The target is a winged helix DNA-binding protein from Actinomycetota, or possibly one domain of it: MGPLDAPTRDWAAELGLPADVGILARLVRLQLLLQRVLDDIAGTAGVSAADYLVLAVVRRSPDQRATPGRICEILDRTSGGMSLALDRLEKAGWLRRSADPDDRRRVVVELTPEGLAVATRVNADLHAWEESLGLSDAQQRTTARVVDQLLAAFESTAAGPAPA

The starting design is a 73-residue minibinder with three helices: PAFSPEDREAVKRRLLDAYRFFSSRDDEISQFFADQIARDIAAIEAGGADDEEMERIEEFAKQARLFALLKDA

A model of the two together, with the target as the first chain:
């Protein structure tokens, strides 16, 4: 029984939401399943999923440096929530703040060696889970193309109001 | 406080979007979520949610909104 099959509540089924209709329903269902995987795997490394995502964004950023504003944009988080996460991660010794070389009044975020190790370990475990899905190389390439098309379509469209 | 008034308003807007979805349903699970959302909105409006509580509320609001989008698909 994998992490997605663990005895957890399937909120979509309990709310009577359809399992098979439309691409939006499939994407939301995938997001819910992925969130559980992320929570489980990050938790084994002693980090919350939300805090791991901050480390992951910095790790993947150019030169492994990012401004807090850029991290907020990528993760769709308020500046207040980001400040709390950065404080927690800095206190844990996993990241540090330093002056932006192009504007000494601005702050950039970098991983410490310990933070890089945590982010790399969680990332490796996520990749191992992805490989456990059993997709062939051709299936992975096709899936990546379709997901990229969806991302481009969603990013070109302004979000509408929440449904009534 | 780390959450500015603008941050608090953004979180409240996300909660209101989810509230419209859950409050329109009669099942026990939807009513449970609607009740929790209403309490969180009231705490924000009264100024009683500290930074730690605001962070929990922000994450809760993101997940609740995703559930609301699923029903209209």
């Amino acid at each position: 029984m994998g992490p997605l099959d663990a005895p957890t509540r399937d909120w979509a089924a309990e709310l009577g939401l359809p399992a098979d209709v439309g691409i939006l329903a499939r994407l939301v269902r995938l997001q819910l399943l992925l969130q559980r995987v992320l929570d489980d795997i990050a938790g084994t490394a002693g980090v919350s999923a939300a805090d791991y995502l901050v480390l992951a964004v910095v790790r993947r950023s150019p030169d492994q440096r990012a401004t807090p504003g850029r991290i907020c944009e990528i993760l769709d988080r308020t500046s207040g929530g980001m400040s709390l996460a950065l404080d927690r991660l800095e206190k844990a010794g996993w990241l540090r703040r330093s002056a932006d070389p192009d504007d000494r009044r601005r702050v950039v975020v970098e991983l410490t060696p310990e933070g890089l190790a945590v982010a790399t370990r969680v990332n490796a475990d996520l990749h191992a889970w992805e490989e456990s899905l059993g997709l062939s190389d051709a299936q992975q390439r096709t899936t990546a193309r379709v997901v990229d098309q969806l991302l481009a379509a969603f990013e070109s469209t302004a979000a509408g109001p929440a449904p009534a | 406080p780390a959450f500015s008034p603008e941050d608090r308003e953004a979180v409240k807007r996300r909660l209101l979007d989810a509230y419209r979805f859950f409050s329109s349903r009669d099942d026990e699970i939807s009513q449970f979520f609607a009740d929790q959302i209403a309490r969180d909105i009231a705490a924000i409006e009264a100024g009683g949610a500290d930074d730690e509580e605001m962070e929990r509320i922000e994450e809760f609001a993101k997940q609740a909104r995703l559930f609301a989008l699923l029903k209209d698909a």

The site has two parts. A largely polar patch, from target Leu75 to Arg88, meets the binder's N-terminal loop, helix 1 and the early turns of helix 3. A more hydrophobic patch, around target Leu15, Leu17, Ala25 and Val28, meets helix 2 and the end of helix 3. Every structure and effect described here is computed by a model, not measured.

Round 1 makes p.Leu66His in binder helix 3, where the leucine rests against target Gln31. Predicted affinity falls. The model cannot place the variant reliably, so its contacts are unknown, but a polar ring may fit less well here than an aliphatic side chain. The starting design remains the reference, the best so far, on which each new variant is built.

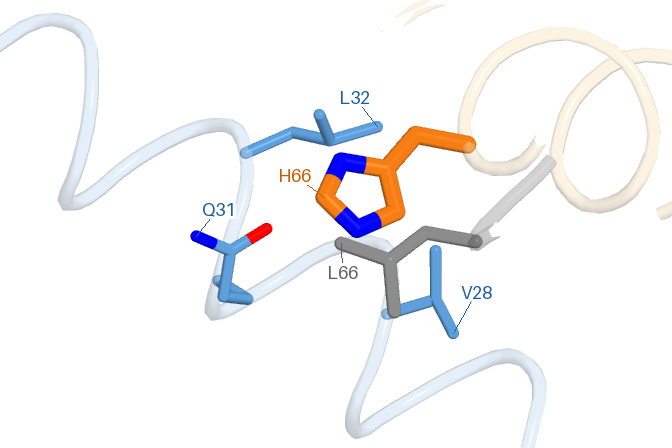
Binder p.Leu66His, with the old side chain gray, the new one orange, and target Val28, Gln31 and Leu32 blue. Only one of the repeated predictions is pictured each time, with dashes for its possible hydrogen bonds; only those that persist from model to model count as bonds in the text.

Round 2 combines p.Phe33Ile, p.Gln63Met and p.Leu70Lys. Binder Phe33 has no consistent partner, Gln63 grazes target Gln31, and Leu70 sits among target Leu17, Ala25 and Val28. The variant ranks lower, and its placement is uncertain. A charge in a hydrophobic patch is a plausible cause, although the replacements cannot be separated.

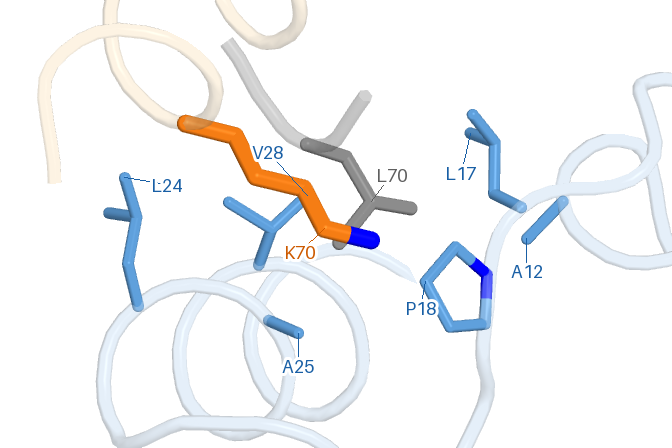
Binder p.Leu70Lys, overlaid on the reference pose, near target Leu17, Ala25 and Val28.

In round 3, p.Phe3Glu replaces a ring in the binder's first loop that lies over target Gly80, Gly81 and Leu84. Predicted binding is weaker, and no clear pose emerges. Glycines leave the backbone exposed for a flat ring to cover, a job that a charged glutamate probably does poorly.

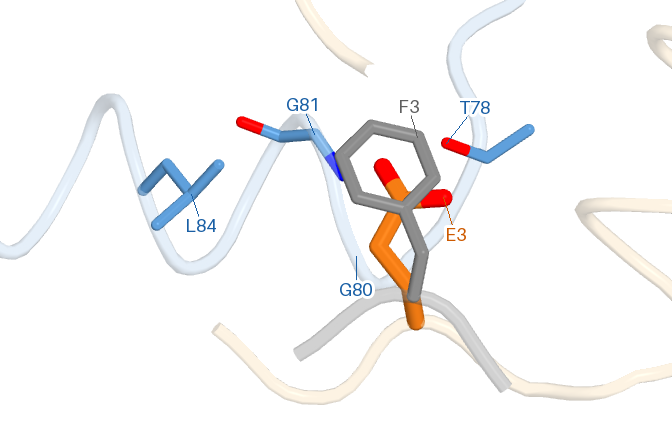
Binder p.Phe3Glu, overlaid on the reference pose, near target Gly80, Gly81 and Leu84.

Round 4 brings together p.Phe21Met, p.Arg65Met and p.Phe67Tyr. Of the old residues, only Phe67 consistently touches the target, at Leu15. By the model, this variant is less likely to bind. Its geometry is unresolved; the tyrosine hydroxyl may be unwelcome on a nonpolar surface, but either methionine could also contribute.

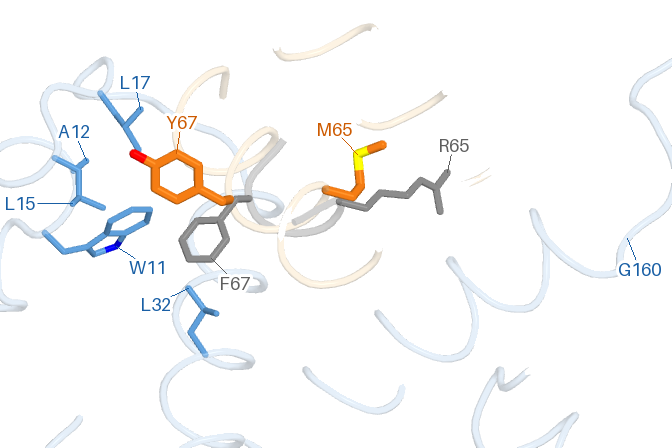
Binder p.Phe67Tyr and p.Arg65Met, with target Trp11, Leu15, Leu17 and Leu32.

Round 5 makes p.Phe3Asn, p.Asp7Asn and p.Glu55Thr. Binder Phe3 covers the target glycines, Asp7 hydrogen-bonds to target Ser79 and the Gly80 backbone, and Glu55 forms salt bridges with target Arg77 and Arg88. The set is predicted to weaken binding. No dependable pose results, but losing a ring and two negative charges could loosen the hold on the polar patch.

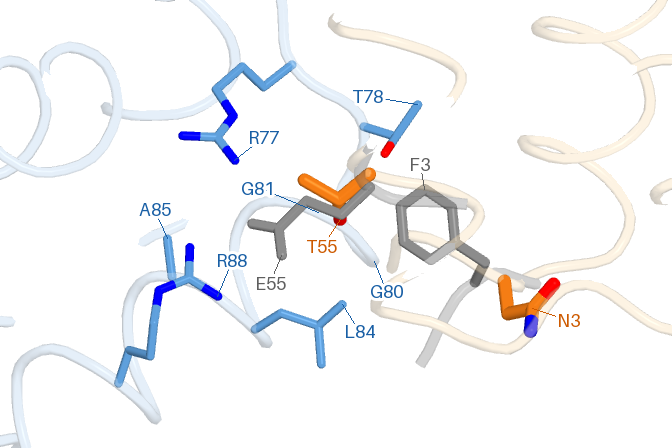
Binder p.Glu55Thr and p.Phe3Asn, overlaid on the reference pose, near target Arg77, Gly80, Leu84 and Arg88.

Round 6 tries p.Phe3Tyr, p.Ala10Ile and p.Leu70Trp. Binder Phe3 lies on the target glycines, Ala10 in helix 1 has no regular partner, and Leu70 touches target Leu17, Ala25 and Val28. Predicted affinity rises, and all three replacements enter the reference. Tyr3 keeps the old ring's contacts, Ile10 reaches target Thr78, and Trp70 lies against target Ala25, Val28 and Arg29. Larger side chains probably fill the interface better, though no single one can take the credit.

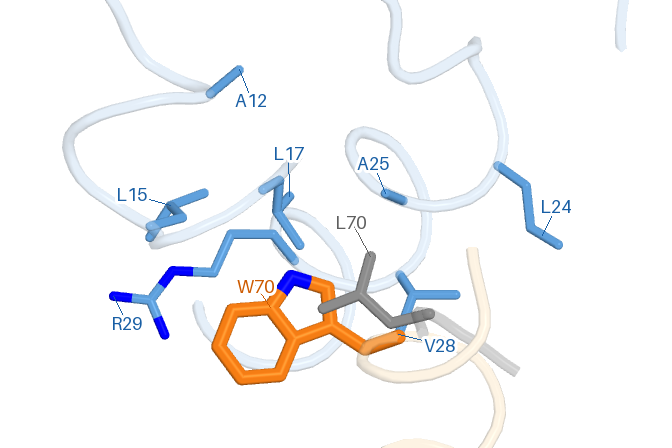
Binder p.Leu70Trp beside target Leu17, Ala25, Val28 and Arg29.

Round 7 makes p.Glu55Gln alone, at the binder glutamate that pairs with target Arg77 and Arg88 and leans on target Leu84. Predicted binding is far weaker, and the model settles on no clear arrangement. Glutamine has nearly the same shape but is neutral, which suggests that the charge is what matters.

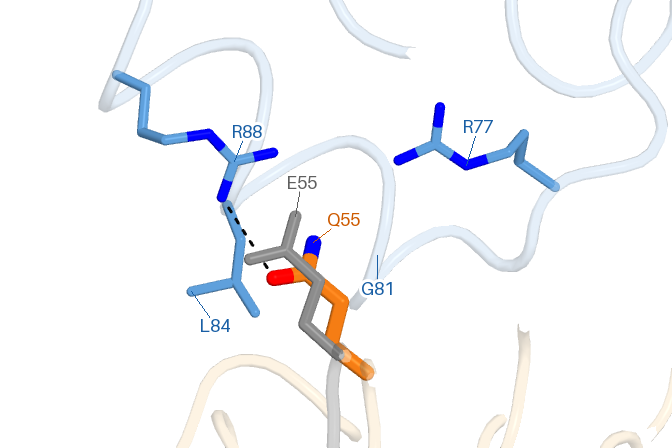
Binder p.Glu55Gln beside target Arg77, Leu84 and Arg88.

In round 8, p.Asp7Ser changes the helix 1 residue that touches target Thr78 and hydrogen-bonds to target Ser79 and Gly80. The variant ranks far lower and cannot be placed with confidence. A carboxylate is well suited to the exposed backbone amides at the start of a target helix, and the shorter, neutral serine probably cannot substitute.

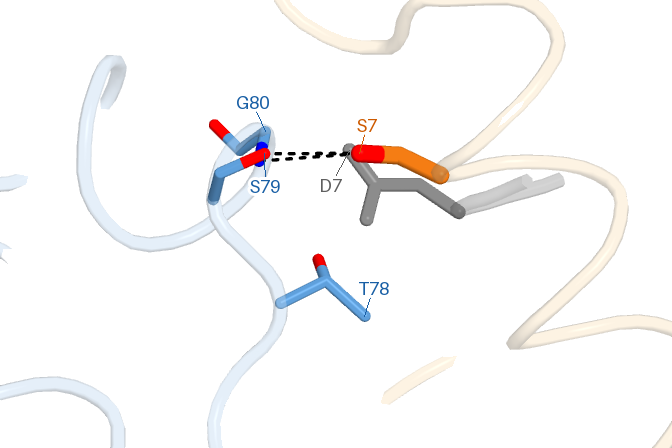
Binder p.Asp7Ser beside target Thr78, Ser79 and Gly80.

Round 9 combines p.Ile10Val, p.Asp51Glu and p.Phe67Ile. Binder Ile10 touches target Thr78, binder Asp51 touches target Leu84, and Phe67 has no stable contact in this reference. Predicted affinity falls sharply. The replacements preserve charge or hydrophobicity while altering shape, but without a trustworthy pose the contacts do not explain the loss.

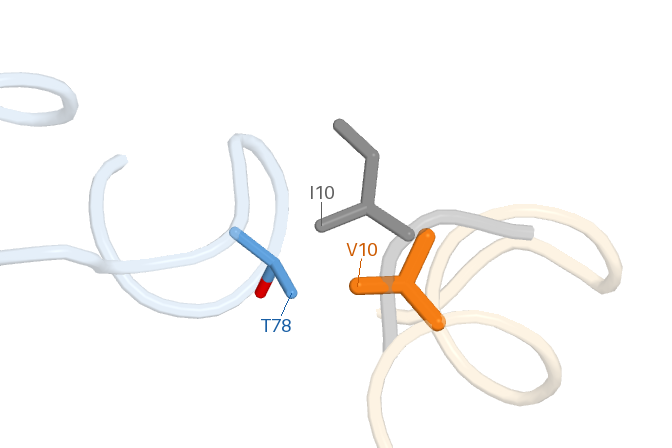
Binder p.Ile10Val beside target Thr78.

Round 10 makes p.Ala2Arg, p.Asp7Gln and p.Val11Pro. Binder Ala2 lies against target Gly80 and Leu84, Asp7 bonds to target Ser79 and Gly80, and Val11 just brushes target Thr78. The model finds the variant much less likely to bind and leaves its position unresolved. Possible causes include the lost carboxylate, crowding by arginine, and a proline that disrupts helix 1.

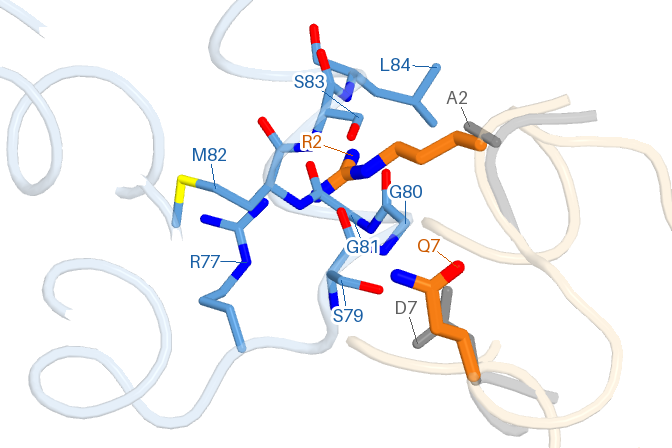
Binder p.Asp7Gln and p.Ala2Arg, overlaid on the reference pose, near target Ser79, Gly80 and Leu84.

Round 11 makes p.Glu59Leu in helix 3, where the glutamate has no lasting contact with the target. The variant ranks higher and becomes the reference. Leu59 settles against target Ala50 and Arg77, and binder Glu58 gains packing and a salt bridge with that arginine. Leucine may support the arginine's aliphatic stem while its neighbor pairs with the charged tip. This apparently outweighs a new close approach between like charges, binder Glu55 and target Asp51.

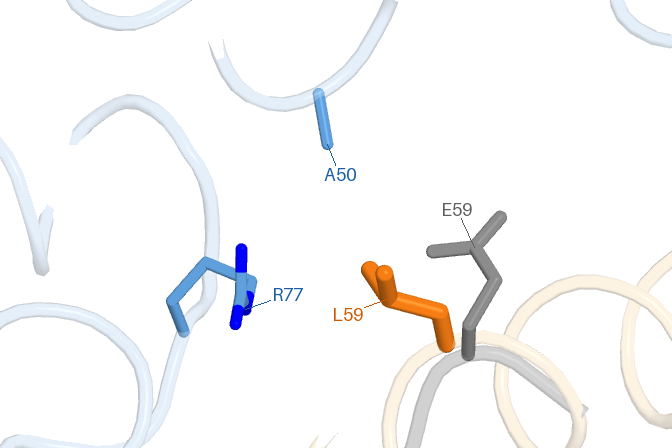
Binder p.Glu59Leu beside target Ala50 and Arg77.

Round 12 applies p.Glu55Gln to the new reference, where the glutamate still bridges target Arg77 and Arg88 but also lies near target Asp51. The replacement is predicted to weaken binding greatly. Gln55 manages only a hydrogen bond to target Arg88. Any relief from repulsion seems small beside the cost of losing the salt bridges.

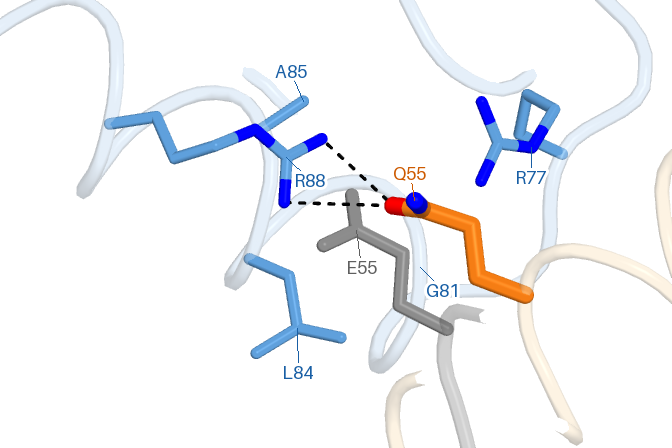
Binder p.Glu55Gln with target Arg77, Leu84, Ala85 and Arg88.

Round 13 combines p.Asp7Glu, p.Glu45Arg and p.Trp70Leu. Binder Asp7 holds target Ser79 and Gly80, Glu45 has no regular partner, and Trp70 covers target Ala25, Val28 and Arg29. Predicted affinity falls. Glu7 keeps the hydrogen bonds and binder Tyr3 adds one to target Gly81, but binder Ile10 loses target Thr78 and binder Arg14 loses its salt bridge to target Asp76. Leu70 trades target Arg29 for Leu15 and Leu17. The longer acid may displace helix 1, or leucine may fill its site less well.

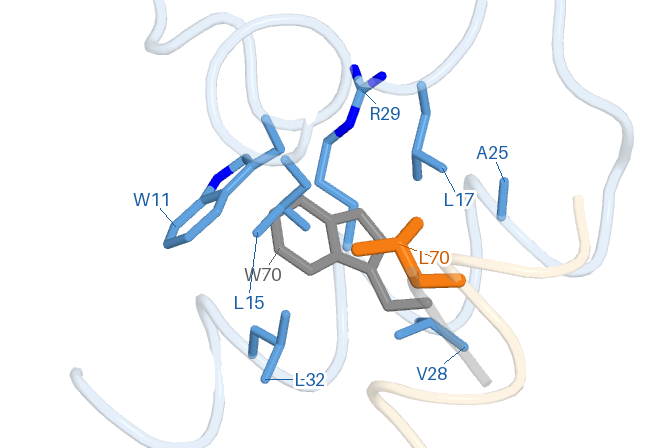
Binder p.Trp70Leu among target Leu15, Leu17, Ala25, Val28 and Arg29.

Round 14 makes p.Phe32Lys, p.Gln63Lys and p.Lys71Val. Binder Gln63 hydrogen-bonds to target Gln35, while the other two have no persistent contacts. Predicted binding is stronger, and the reference takes all three. Lys63 lies along target Leu4 and Gln35 and forms a salt bridge with target Asp39, Val71 meets target Leu17, and Lys32 skims target Pro3. In binder helix 2, Ile29 gains target Trp11 and Glu14, and Phe33 gains target Pro3. The new charge pair and the broader packing may both help.

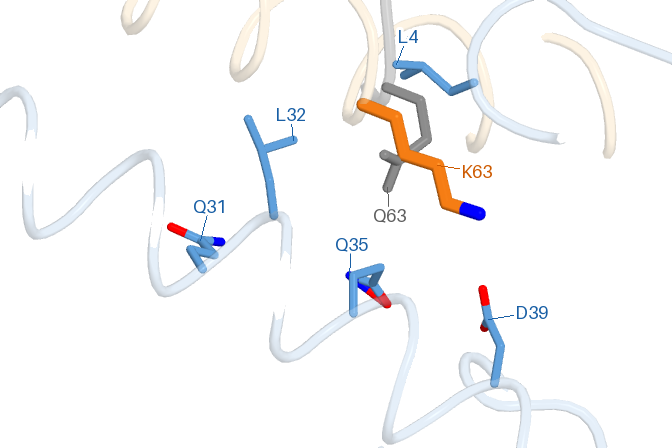
Binder p.Gln63Lys beside target Leu4, Gln35 and Asp39.

In round 15, p.Asp17Ser alters a helix 1 residue with no regular target partner. Predicted affinity is essentially unchanged, and the reference keeps Asp17. Serine finds no partner either, which probably explains the tolerance. Binder Lys62 loses its packing against target Arg77 at no evident cost.

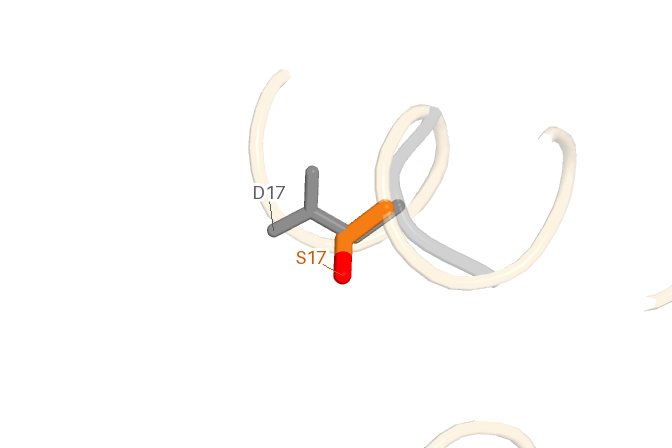
Binder p.Asp17Ser, with no target residue near enough to draw.

Round 16 tries p.Glu55Lys, p.Phe67Leu and p.Ala73Glu. In this reference, binder Glu55 pairs with target Arg88, Phe67 nestles among target Leu4, Trp11, Leu15 and Leu32, and Ala73 touches target Leu24 and Ala25. The variant ranks far lower, with no reliable pose. A lysine facing arginine is probably repelled, consistent with the glutamine results, though the other replacements may add to the loss.

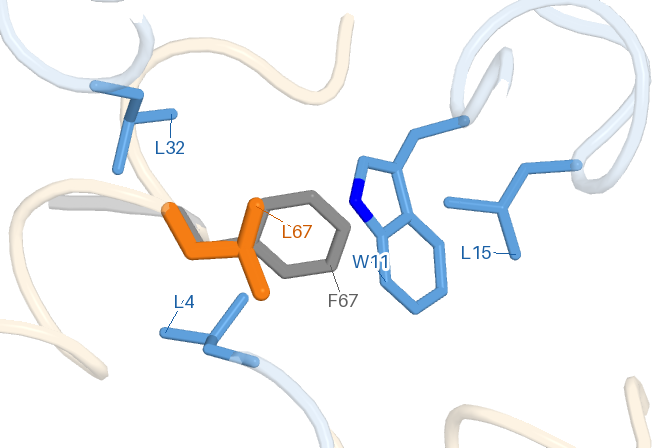
Binder p.Phe67Leu, overlaid on the reference pose, among target Leu4, Trp11, Leu15 and Leu32.

Round 17 combines p.Lys12Tyr, p.Lys63Ala and p.Val71His. Binder Lys12 has no stable partner, Lys63 bridges to target Asp39, and Val71 rests on target Leu17. Predicted binding is weaker. None of the new residues holds a contact, and binder Ile29 loses target Trp11, Glu14 and Leu15. This suggests that Lys63, Val71 or both help seat this side of the binder.

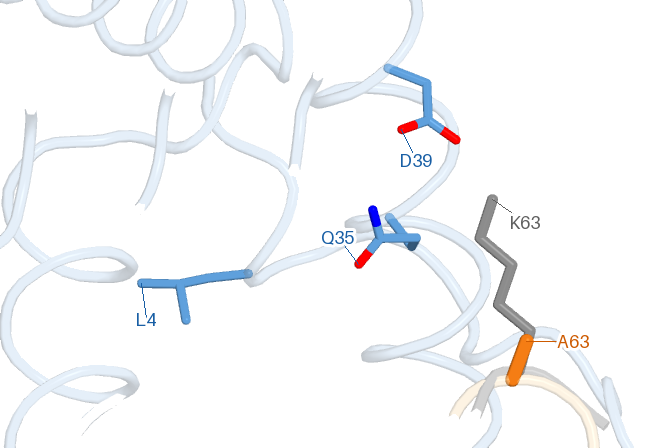
Binder p.Lys63Ala beside target Leu4, Gln35 and Asp39.

Round 18 isolates p.Ala73Glu at the binder's C-terminus, where alanine touches target Leu24 and Ala25. Predicted affinity falls. Glu73 makes no lasting contact, binder Leu69 loses target Val28, and binder Phe60 takes over from Phe67 against target Leu4. The nonpolar surface probably disfavors the added charge, shifting the end of helix 3.

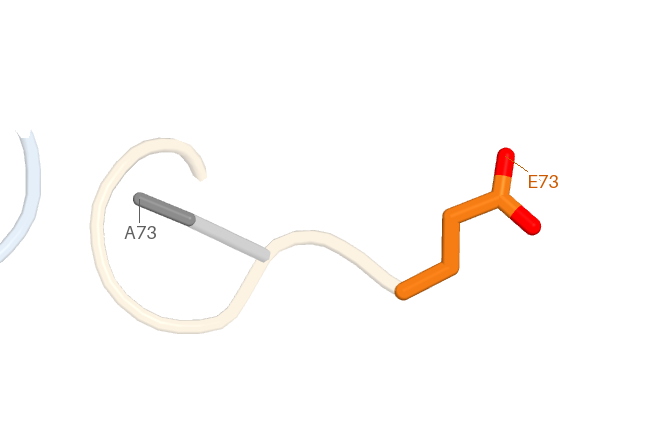
Binder p.Ala73Glu, with the old binder overlaid on the new pose and no target residue near enough to draw.

Round 19 makes p.Phe33Leu, p.Glu58Val and p.Leu66Gln. Binder Phe33 touches target Pro3 and Leu4, Glu58 pairs with target Arg77 and hydrogen-bonds to target Thr78, and Leu66 lies against target Val28, Gln31 and Leu32. By the model, the variant is far less likely to bind, and its pose is uncertain. Valine cannot make the glutamate's polar bonds, and glutamine brings polarity to a largely hydrophobic spot, so both patches may suffer.

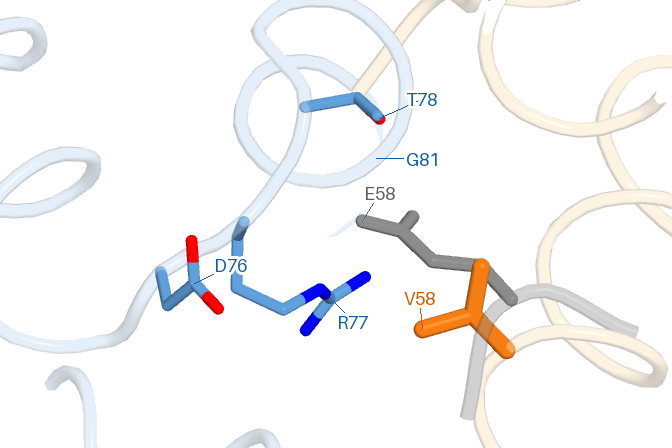
Binder p.Glu58Val, overlaid on the reference pose, near target Asp76, Arg77 and Thr78.

The best design overall is the reference established in round 14: PAYSPEDREIVKRRLLDAYRFFSSRDDEISQKFADQIARDIAAIEAGGADDEEMERIELFAKKARLFALWVDA

It carries p.Phe3Tyr, p.Ala10Ile, p.Phe32Lys, p.Glu59Leu, p.Gln63Lys, p.Leu70Trp and p.Lys71Val. It ranks far higher than the start, and its interface is predicted with confidence.

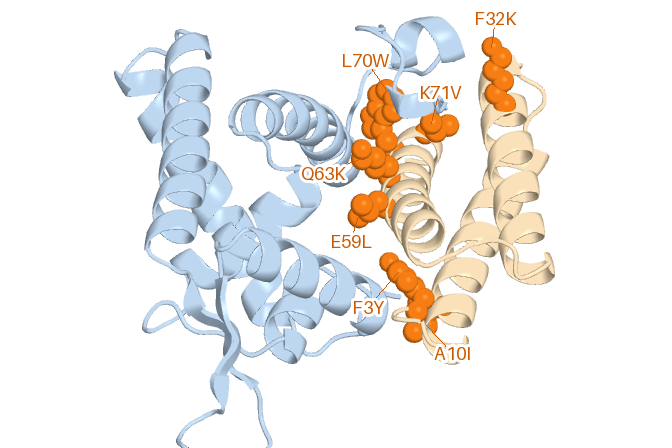
The final complex, with the target pale blue, the binder pale orange, and side chains that differ from the start as orange spheres.

At the polar patch, the predictions favor well-placed acids on the binder: Glu55 facing target Arg88, and Asp7 against target Ser79 and Gly80. Single replacements support both, as they do a leucine at binder position 59 beside target Ala50 and Arg77. An aromatic ring at binder position 3 suits the target glycines. Binder Glu58 and Ile10 also appear useful, on the evidence of contacts and combined replacements.

At the hydrophobic patch, the predictions favor nonpolar binder residues: Leu66, Phe67, Trp70, Val71 and Ala73, flanked by Ile29 and Phe33, with Lys63 reaching target Asp39 at the edge. Of these positions, only 66 and 73 are tested alone. The changes to avoid, by the model, are removing the negative charge at binder position 7 or 55, exchanging the ring at position 3 for an acid, and placing polar or charged side chains where the end of helix 3 meets the target's nonpolar surface.